Designing a minibinder against an EFTu/EF1A C-terminal domain protein

The starting design is a 94-residue minibinder that lays its second and third helices across a surface made mostly of strands. Its target is the translation elongation factor EFTu/EF1A C-terminal domain-containing protein from Strongyloidea.

Target sequence: MALMSVSSKPLCCHRFVASLFLLSHSASHICVGFQATVCIGSVRQTAAIVDMDRPFLEQGKWATVMFELMSAPEHIRSGTPLILRQGRTKGMGEVINVIED

Starting design: QRSARKLALELMRKTSGGSEREEMFLDFIRDFAELMENNDIDEEDAEFLFRLFENFLEMFRFSEEFRRNAEELLRRFFREFRRRQRRRRRRQQQ

Structure prediction before any mutation:
């Protein structure tokens, strides 16, 4: 039986999909092109939003987001909690899928 | 009575002076508390975020004192929020 937990092993990637909740208020909202520091376990690096399942993400809402790491590929495991921050913008979520390099 | 935010800030002062990572995490807890206090988050989302915060406390190596205090803080926030949501539902049902 194939399960979503198949990616319980860390995979080397520069793109991954996560759920993201916007905790604190930015000036308006975030959308594709937004860059921020993401923290995923020991991974800490700048990532850009390259796709979202909605045009805007406002405080107090969720989106499914595709991130692209800006510096180097990292080993990431699905299910790992994610923190996002940039200035006053703070978000929290969970890695859903990793797009293996 | 006492707002969840004021109680949370009181508990955060007890744990301040830790590492930079601990202080960052407290900032996230404060923002979460503000969302709950202002009713800017629904109960389902708050429950999911509460679980995410707990997962972070387990996965990162924080001091035992910080972990215990942060867990207590999160539980107090979440209990107060749920209590308010139950009152709101009862008023709407009448």
């Amino acid at each position: 039986m194939a399960l979503m937990s198949v990616s319980s092993k860390p995979l080397c990637c520069h793109r991954f999909v996560a759920s993201l909740f916007l905790l604190s208020h930015s000036a308006s909202h975030i959308c594709v092109g937004f860059q921020a520091t993401v923290c995923i376990g020991s991974v800490r690096q700048t990532a850009a939003i390259v796709d979202m399942d909605r045009p805007f993400l406002e405080q107090g809402k969720w989106a499914t987001v595709m991130f692209e790491l800006m510096s180097a590929p990292e080993h990431i495991r699905s299910g790992t909690p994610l923190i996002l921050r940039q200035g006053r913008t703070k978000g929290m979520g969970e890695v859903i899928n990793v797009i293996e390099d | 009575q006492r707002s969840a935010r004021k109680l949370a800030l009181e508990l955060m002062r007890k744990t301040s002076g830790g590492s930079e990572r601990e202080e960052m995490f407290l900032d996230f807890i404060r923002d979460f508390a503000e969302l709950m206090e202002n009713n800017d988050i629904d109960e389902e989302d708050a429950e999911f975020l509460f679980r995410l915060f707990e997962n972070f406390l387990e996965m990162f190596r924080f001091s035992e004192e910080f972990r215990r205090n942060a867990e207590e803080l999160l539980r107090r926030f979440f209990r107060e929020f749920r209590r308010r949501q139950r009152r709101r539902r009862r008023r709407q049902q009448q």

Helix 2 meets the target around Leu23, Arg85 and Lys90, while helix 3 runs from the target's Phe21 and Trp62 past Met92 to Pro81. All structures here are models, and every effect on binding is computed from them, not measured. Each design is made from, and compared with, the best so far, called the incumbent.

What does F28L do in helix 2, where the binder's Phe28 lies against the target's Leu23, Ile83, Arg85 and Lys90? Predicted affinity decreases sharply, and the design cannot be placed reliably on the target. Leucine is still hydrophobic, but it may lack the reach and flat face needed to span these side chains.

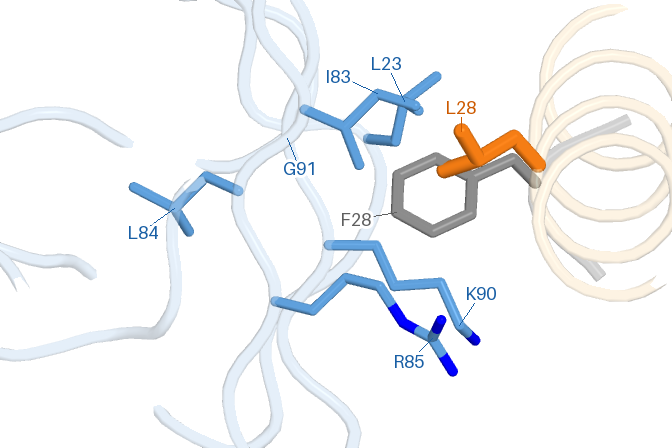
F28L beside the target's Leu23, Ile83, Arg85 and Lys90, with the old side chain gray, the new one orange and target residues blue. Only one of the repeated predictions is pictured each time, with dashes for its possible hydrogen bonds; the discussion ignores those that don't recur across predictions.

How does F28D+L52T fare, changing that same ring along with the binder's Leu52, which touches the target's Trp62, Gly93 and Glu94 from helix 3? Computed binding goes far down, and no dependable arrangement emerges. Both mutations replace a hydrophobic side chain with a smaller, more polar one, so either could be responsible.

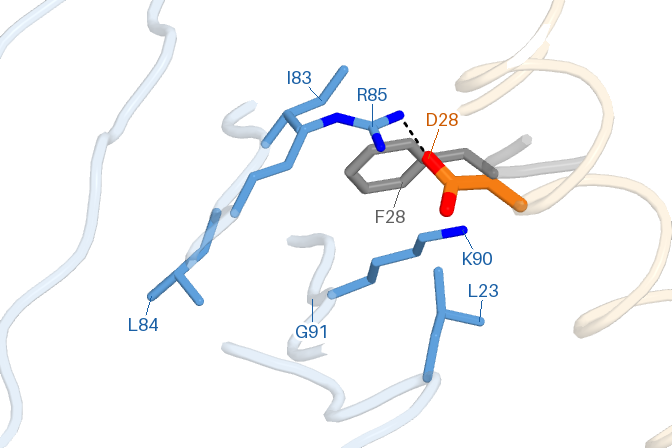
F28D with the target's Leu23, Ile83, Arg85 and Lys90.

What about L35Y, at a helix 2 leucine that contacts the target's Phe21, Leu23 and Gln59? Predicted affinity is lower. The tyrosine keeps those partners and adds the target's Gly60, but the binder's Phe28 loses the target's Leu23, and the binder's Ile41 loses the target's Phe21. The bulkier ring probably gains its contact at its neighbors' expense.

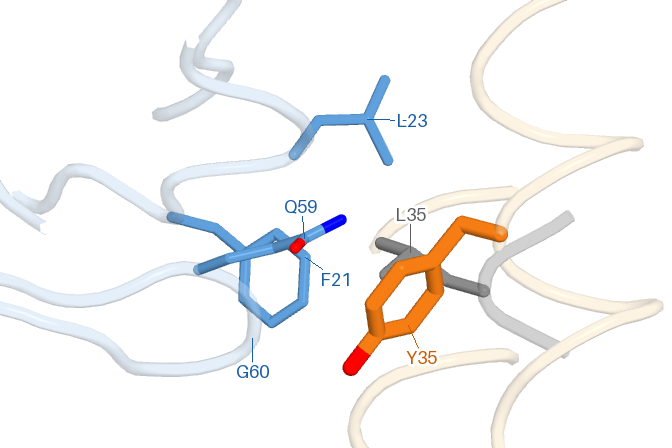
L35Y with the target's Phe21, Leu23, Gln59 and Gly60.

What comes of D40E+L52A, given that the binder's loop residue Asp40 only grazes the target's Gly60, while Leu52 rests on the target's Trp62, Gly93 and Glu94? The pair is predicted to be very harmful, and the binder's position becomes uncertain. Cutting leucine down to a methyl group seems a likelier cause than lengthening a peripheral acid, though the effects are not separated.

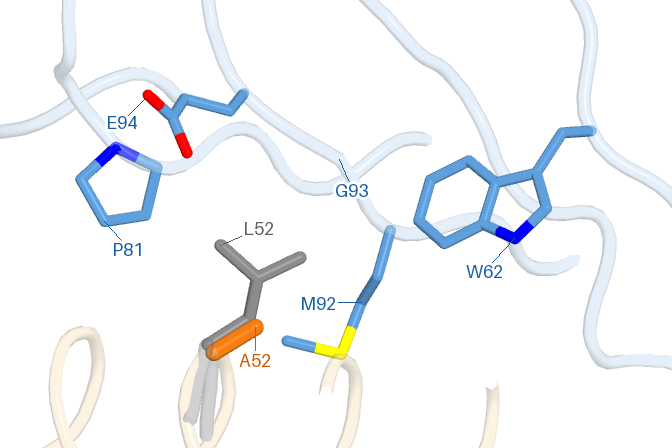
L52A with the target's Trp62, Pro81, Met92, Gly93 and Glu94.

How does helix 3 respond to L49M+F56L? The binder's Leu49 touches the target's Phe21, Trp62 and Met92, and its Phe56 touches the target's Pro81, Leu82, Ile83 and Met92. Predicted affinity decreases steeply, with no trustworthy model of the complex. Both replacements are hydrophobic, which suggests that shape matters at one or both positions.

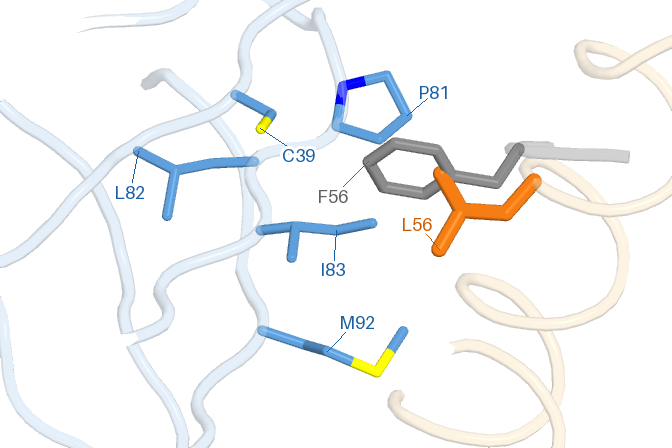
F56L with the target's Cys39, Pro81, Leu82, Ile83 and Met92.

What happens with F28M+I41L, which alters the binder's ring beside the target's Leu23, Ile83, Arg85 and Lys90, and a loop isoleucine touching the target's Phe21? This combination is expected to hurt badly, and the binder finds no well-defined seat. Flexible methionine may be a poor substitute for a rigid ring, but the changed branching at position 41 could also contribute.

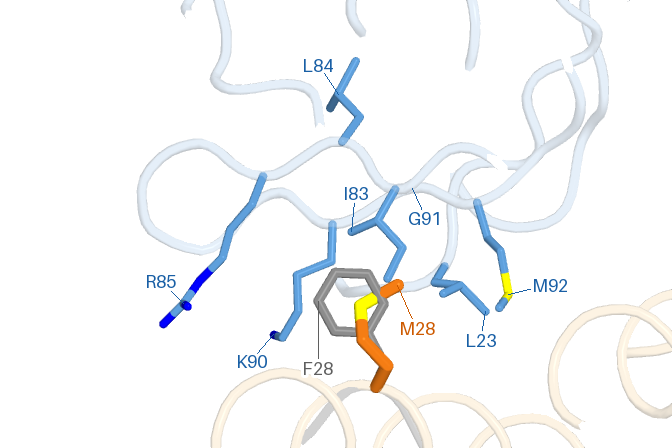
F28M with the target's Leu23, Ile83, Arg85, Lys90 and Met92.

What does L52T do by itself, at the leucine facing the target's Trp62, Gly93 and Glu94? Computed binding goes down. Threonine only brushes the target's Trp62 and Met92, and the binder's Phe48 contact and Asp45 hydrogen bond with that tryptophan disappear. The binder's Phe28 gains the target's Met92, and its Phe60 shifts from the target's Gly41 to Pro81. Leucine's length seems to help seat helix 3. The drop is milder than with F28D+L52T, implying that F28D adds a cost of its own.

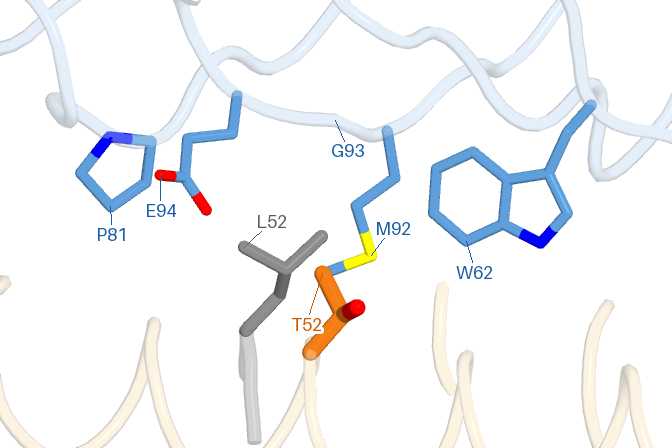
L52T with the target's Trp62, Pro81, Met92, Gly93 and Glu94.

And F28Y+D45E? The binder's Phe28 sits among the target's Leu23, Ile83, Arg85 and Lys90, while Asp45, in helix 3, touches the target's Phe21 and Trp62 and hydrogen-bonds to the latter. Predicted affinity is lower with this pair. Tyrosine keeps the ring's contacts, adds the target's Met92 and hydrogen-bonds to the backbone of the target's Leu84. Glutamate stays by the target's Phe21 but trades Trp62 for a salt bridge with Lys61. Losing the tryptophan bond or burying a hydroxyl may outweigh these gains, though neither mutation can be singled out.

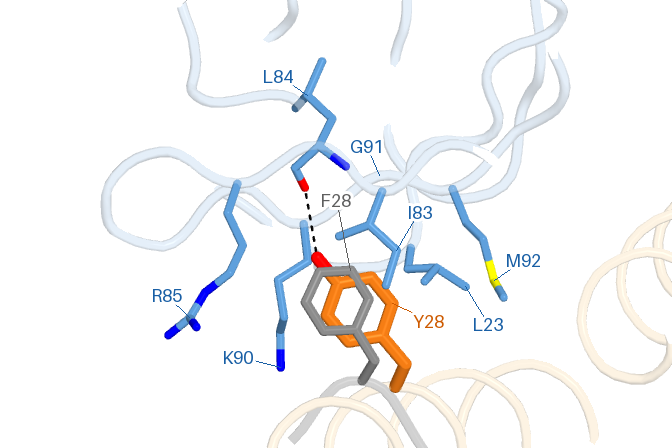
F28Y with the target's Leu23, Ile83, Leu84, Arg85, Lys90 and Met92.

What is the effect of F53D, at a helix 3 phenylalanine whose partner is the target's Met92? Computed binding goes down a long way, and the placement becomes unreliable. A carboxylate is poorly matched to methionine's nonpolar side chain, and removing the ring may also loosen the binder's own core.

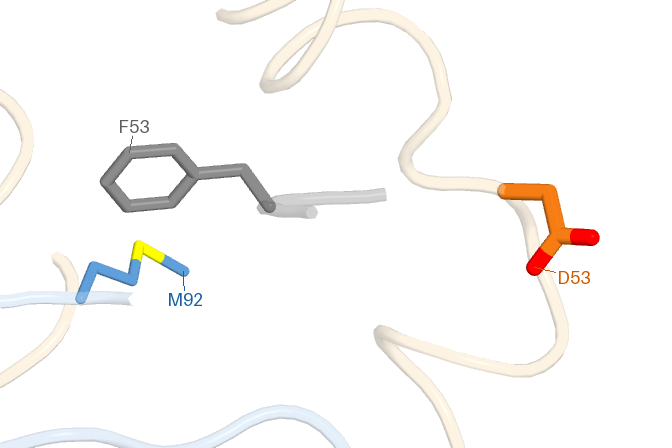
F53D, overlaid on the incumbent's pose, with the target's Met92.

How does F56I turn out, replacing the helix 3 ring that meets the target's Pro81, Leu82, Ile83 and Met92? Predicted affinity increases greatly, and this design becomes the incumbent. Isoleucine keeps only the target's Pro81 and Ile83, but other binder residues gain: Phe28 reaches the target's Met92, Leu52 its Pro81, and Phe60 its Cys39. The compact side chain probably lets its neighbors settle more closely. Leucine brought no such benefit alongside L49M, so either the branching matters or that second mutation masked it.

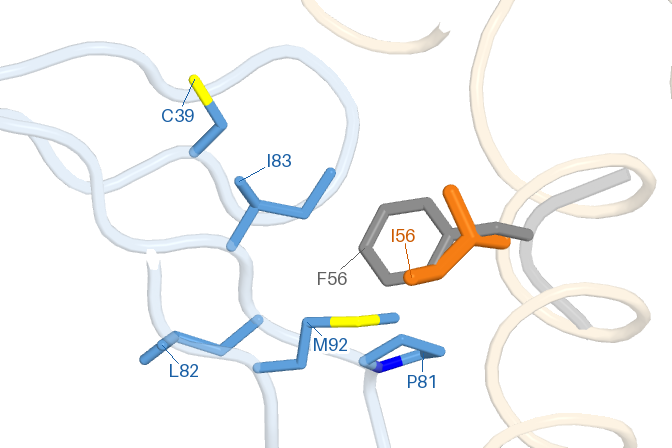
F56I with the target's Cys39, Pro81, Leu82, Ile83 and Met92.

With Ile56 in place, what does F32K+L52H do? The binder's Phe32, in helix 2, lightly contacts the target's Leu23, and its Leu52 now lies against the target's Pro81, Met92 and Gly93. Predicted affinity is much lower, and no convincing complex is modelled. Histidine may be too polar for that patch, while lysine could disturb packing between the binder's helices.

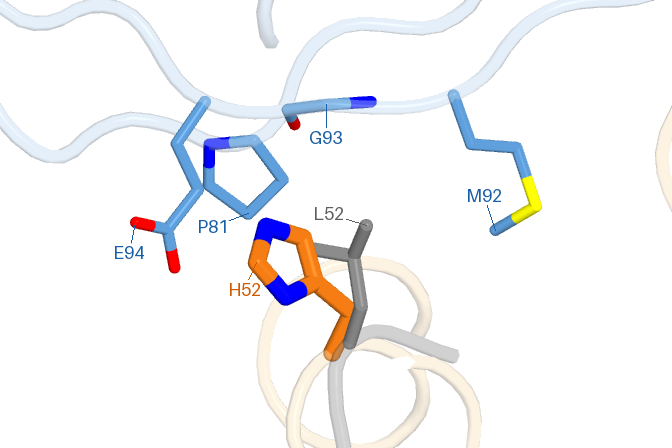
L52H, overlaid on the incumbent's pose, with the target's Pro81, Met92, Gly93 and Glu94.

What follows from L49F+F60H, where the binder's Leu49 touches the target's Phe21 and Trp62, and its loop residue Phe60 covers the target's Cys39, Ile40, Gly41, Pro81 and Ile83? Together they are predicted to be very harmful, leaving the binding mode unresolved. A ring at 49 may crowd the target's aromatics, and histidine at 60 offers a less hydrophobic face. Either could explain the loss.

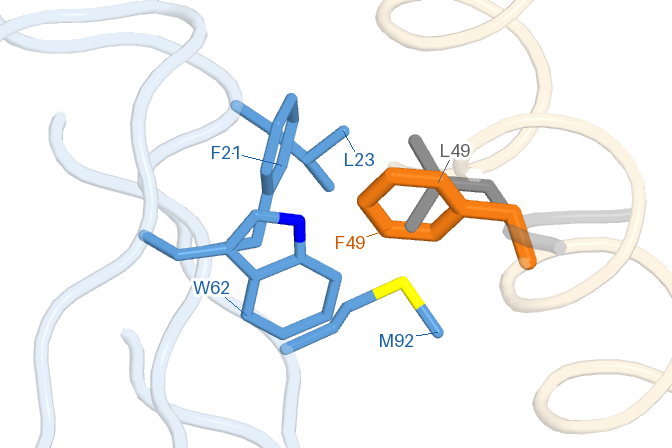
L49F with the target's Phe21, Leu23, Trp62 and Met92.

What about D27E+F48Q? In helix 2, the binder's Asp27 forms a salt bridge with the target's Arg85 and touches its Lys90, and in helix 3, Phe48 leans on the target's Trp62. Computed binding goes up, and both mutations join F56I in the new incumbent. Glutamate keeps the salt bridge but leaves the lysine, and glutamine still touches the tryptophan. The binder's Glu20 gains a salt bridge with the target's Arg44, its Met24 reaches the target's Ile83, and its Asn55 takes over from Leu52 at the target's Pro81. A small shift in seating may underlie the gain, but this design cannot assign it to either mutation.

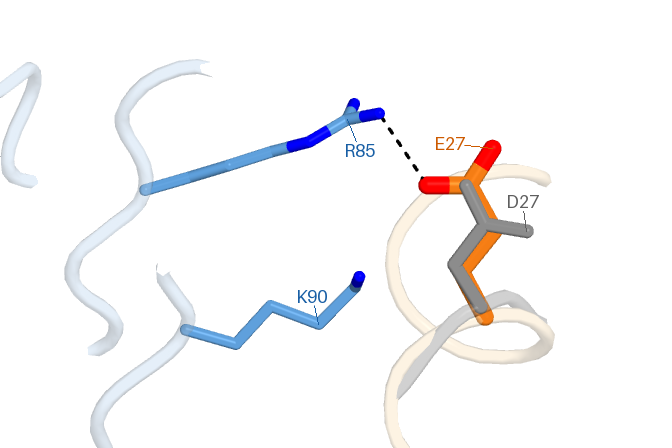
D27E with the target's Arg85 and Lys90.

How does this incumbent take F28D+D40E, with the binder's Phe28 now against the target's Leu23, Ile83, Lys90 and Met92, and Asp40 making no lasting contact? Predicted affinity decreases markedly. The new aspartate forms a salt bridge with the target's Arg85 and keeps Leu23 and Met92, but loses Ile83 and Lys90. The binder's Glu40 remains out of steady contact, and its Asp45 loses the hydrogen bond to the target's Trp62. Although not isolated here, F28D is the likelier cause, as a charge pair seems poor compensation for the ring's packing.

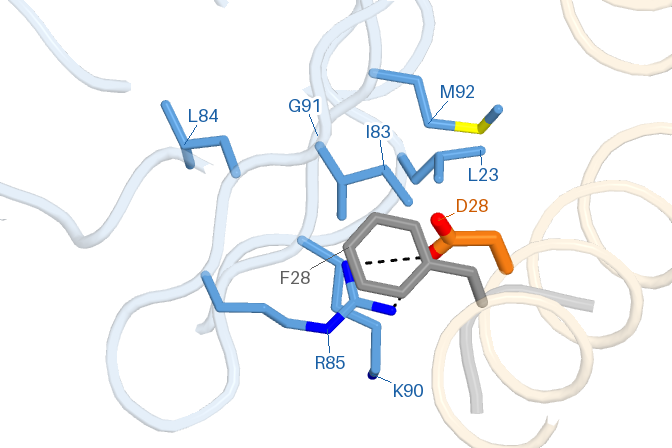
F28D with the target's Leu23, Ile83, Arg85, Lys90 and Met92.

What does N55R do at the helix 3 asparagine touching the target's Pro81? It is predicted to be harmless but no help, so the incumbent stays. Arginine keeps the proline contact and adds a hydrogen bond to the backbone of the target's Gly79 and a salt bridge with its Glu94. Meanwhile the bridge from the binder's Glu20 to the target's Arg44 goes, as do the contacts of the binder's Met24 and Met59 with the target's Ile83 and Thr80, respectively. Gains and losses appear to cancel.

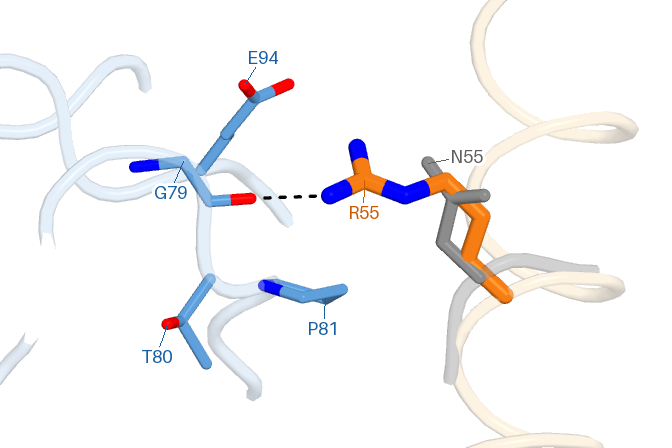
N55R with the target's Gly79, Thr80, Pro81 and Glu94.

And E27D, which shortens the binder's glutamate paired with the target's Arg85? Computed binding is about the same, and the incumbent is kept. Aspartate pairs with the target's Lys90 instead, and the binder's Leu49 loses touch with the target's Met92. Either acid apparently finds a basic partner here. Since this undoes D27E at no clear cost, F48Q probably supplies most of the earlier pair's gain, though its contacts do not show why.

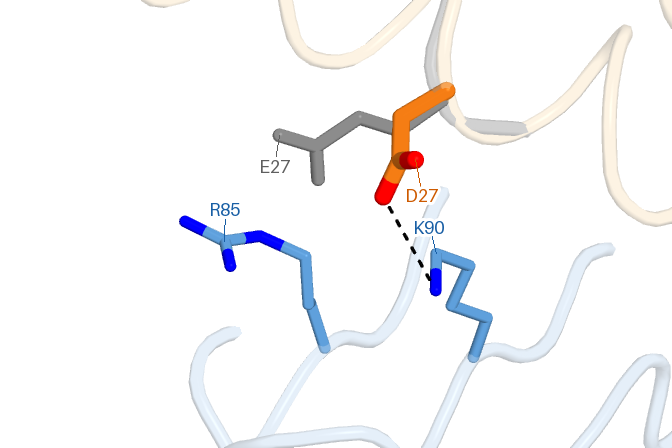
E27D with the target's Arg85 and Lys90.

Which design comes out best? It is the one carrying D27E+F48Q+F56I, with a confidently modelled interface and a predicted affinity far higher than the starting design's.

Final design: QRSARKLALELMRKTSGGSEREEMFLEFIRDFAELMENNDIDEEDAEQLFRLFENILEMFRFSEEFRRNAEELLRRFFREFRRRQRRRRRRQQQ

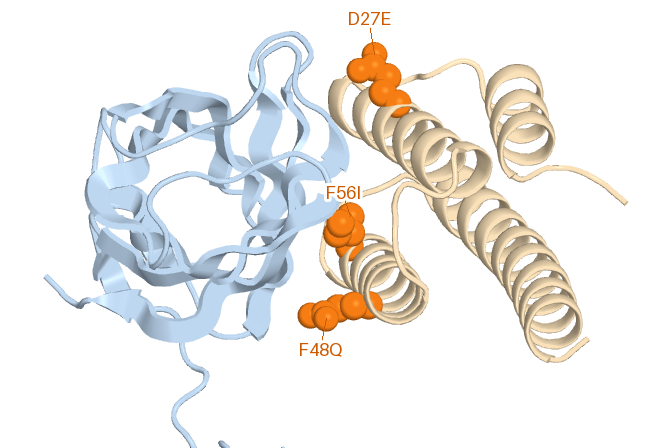
The whole final complex, with the target pale blue, the binder pale orange and the side chains that differ from the start as orange spheres.

So what does this target want from a binder? The predictions favor closely fitted hydrophobic side chains: phenylalanine at 28 over the target's Leu23, Ile83, Lys90 and Met92, leucine at 52 and phenylalanine at 53 beside its Met92, and compact isoleucine at 56 against its Pro81 and Ile83. Leucine is preferred to tyrosine at 35, near the target's Phe21. The binder's Ile41, Leu49 and Phe60, and the hydrogen bond from its Asp45 to the target's Trp62, also look worth keeping, though they are changed only in pairs.

Around that core, the predictions favor glutamine at 48, accept either acid at 27 near the target's Arg85 and Lys90, and accept asparagine or arginine at 55. They argue against removing the ring at 28, putting small or polar residues at 52, placing an acid at 53, and using bulky rings at 35 or 56. An extra salt bridge or hydrogen bond is not expected to help if it costs packing elsewhere.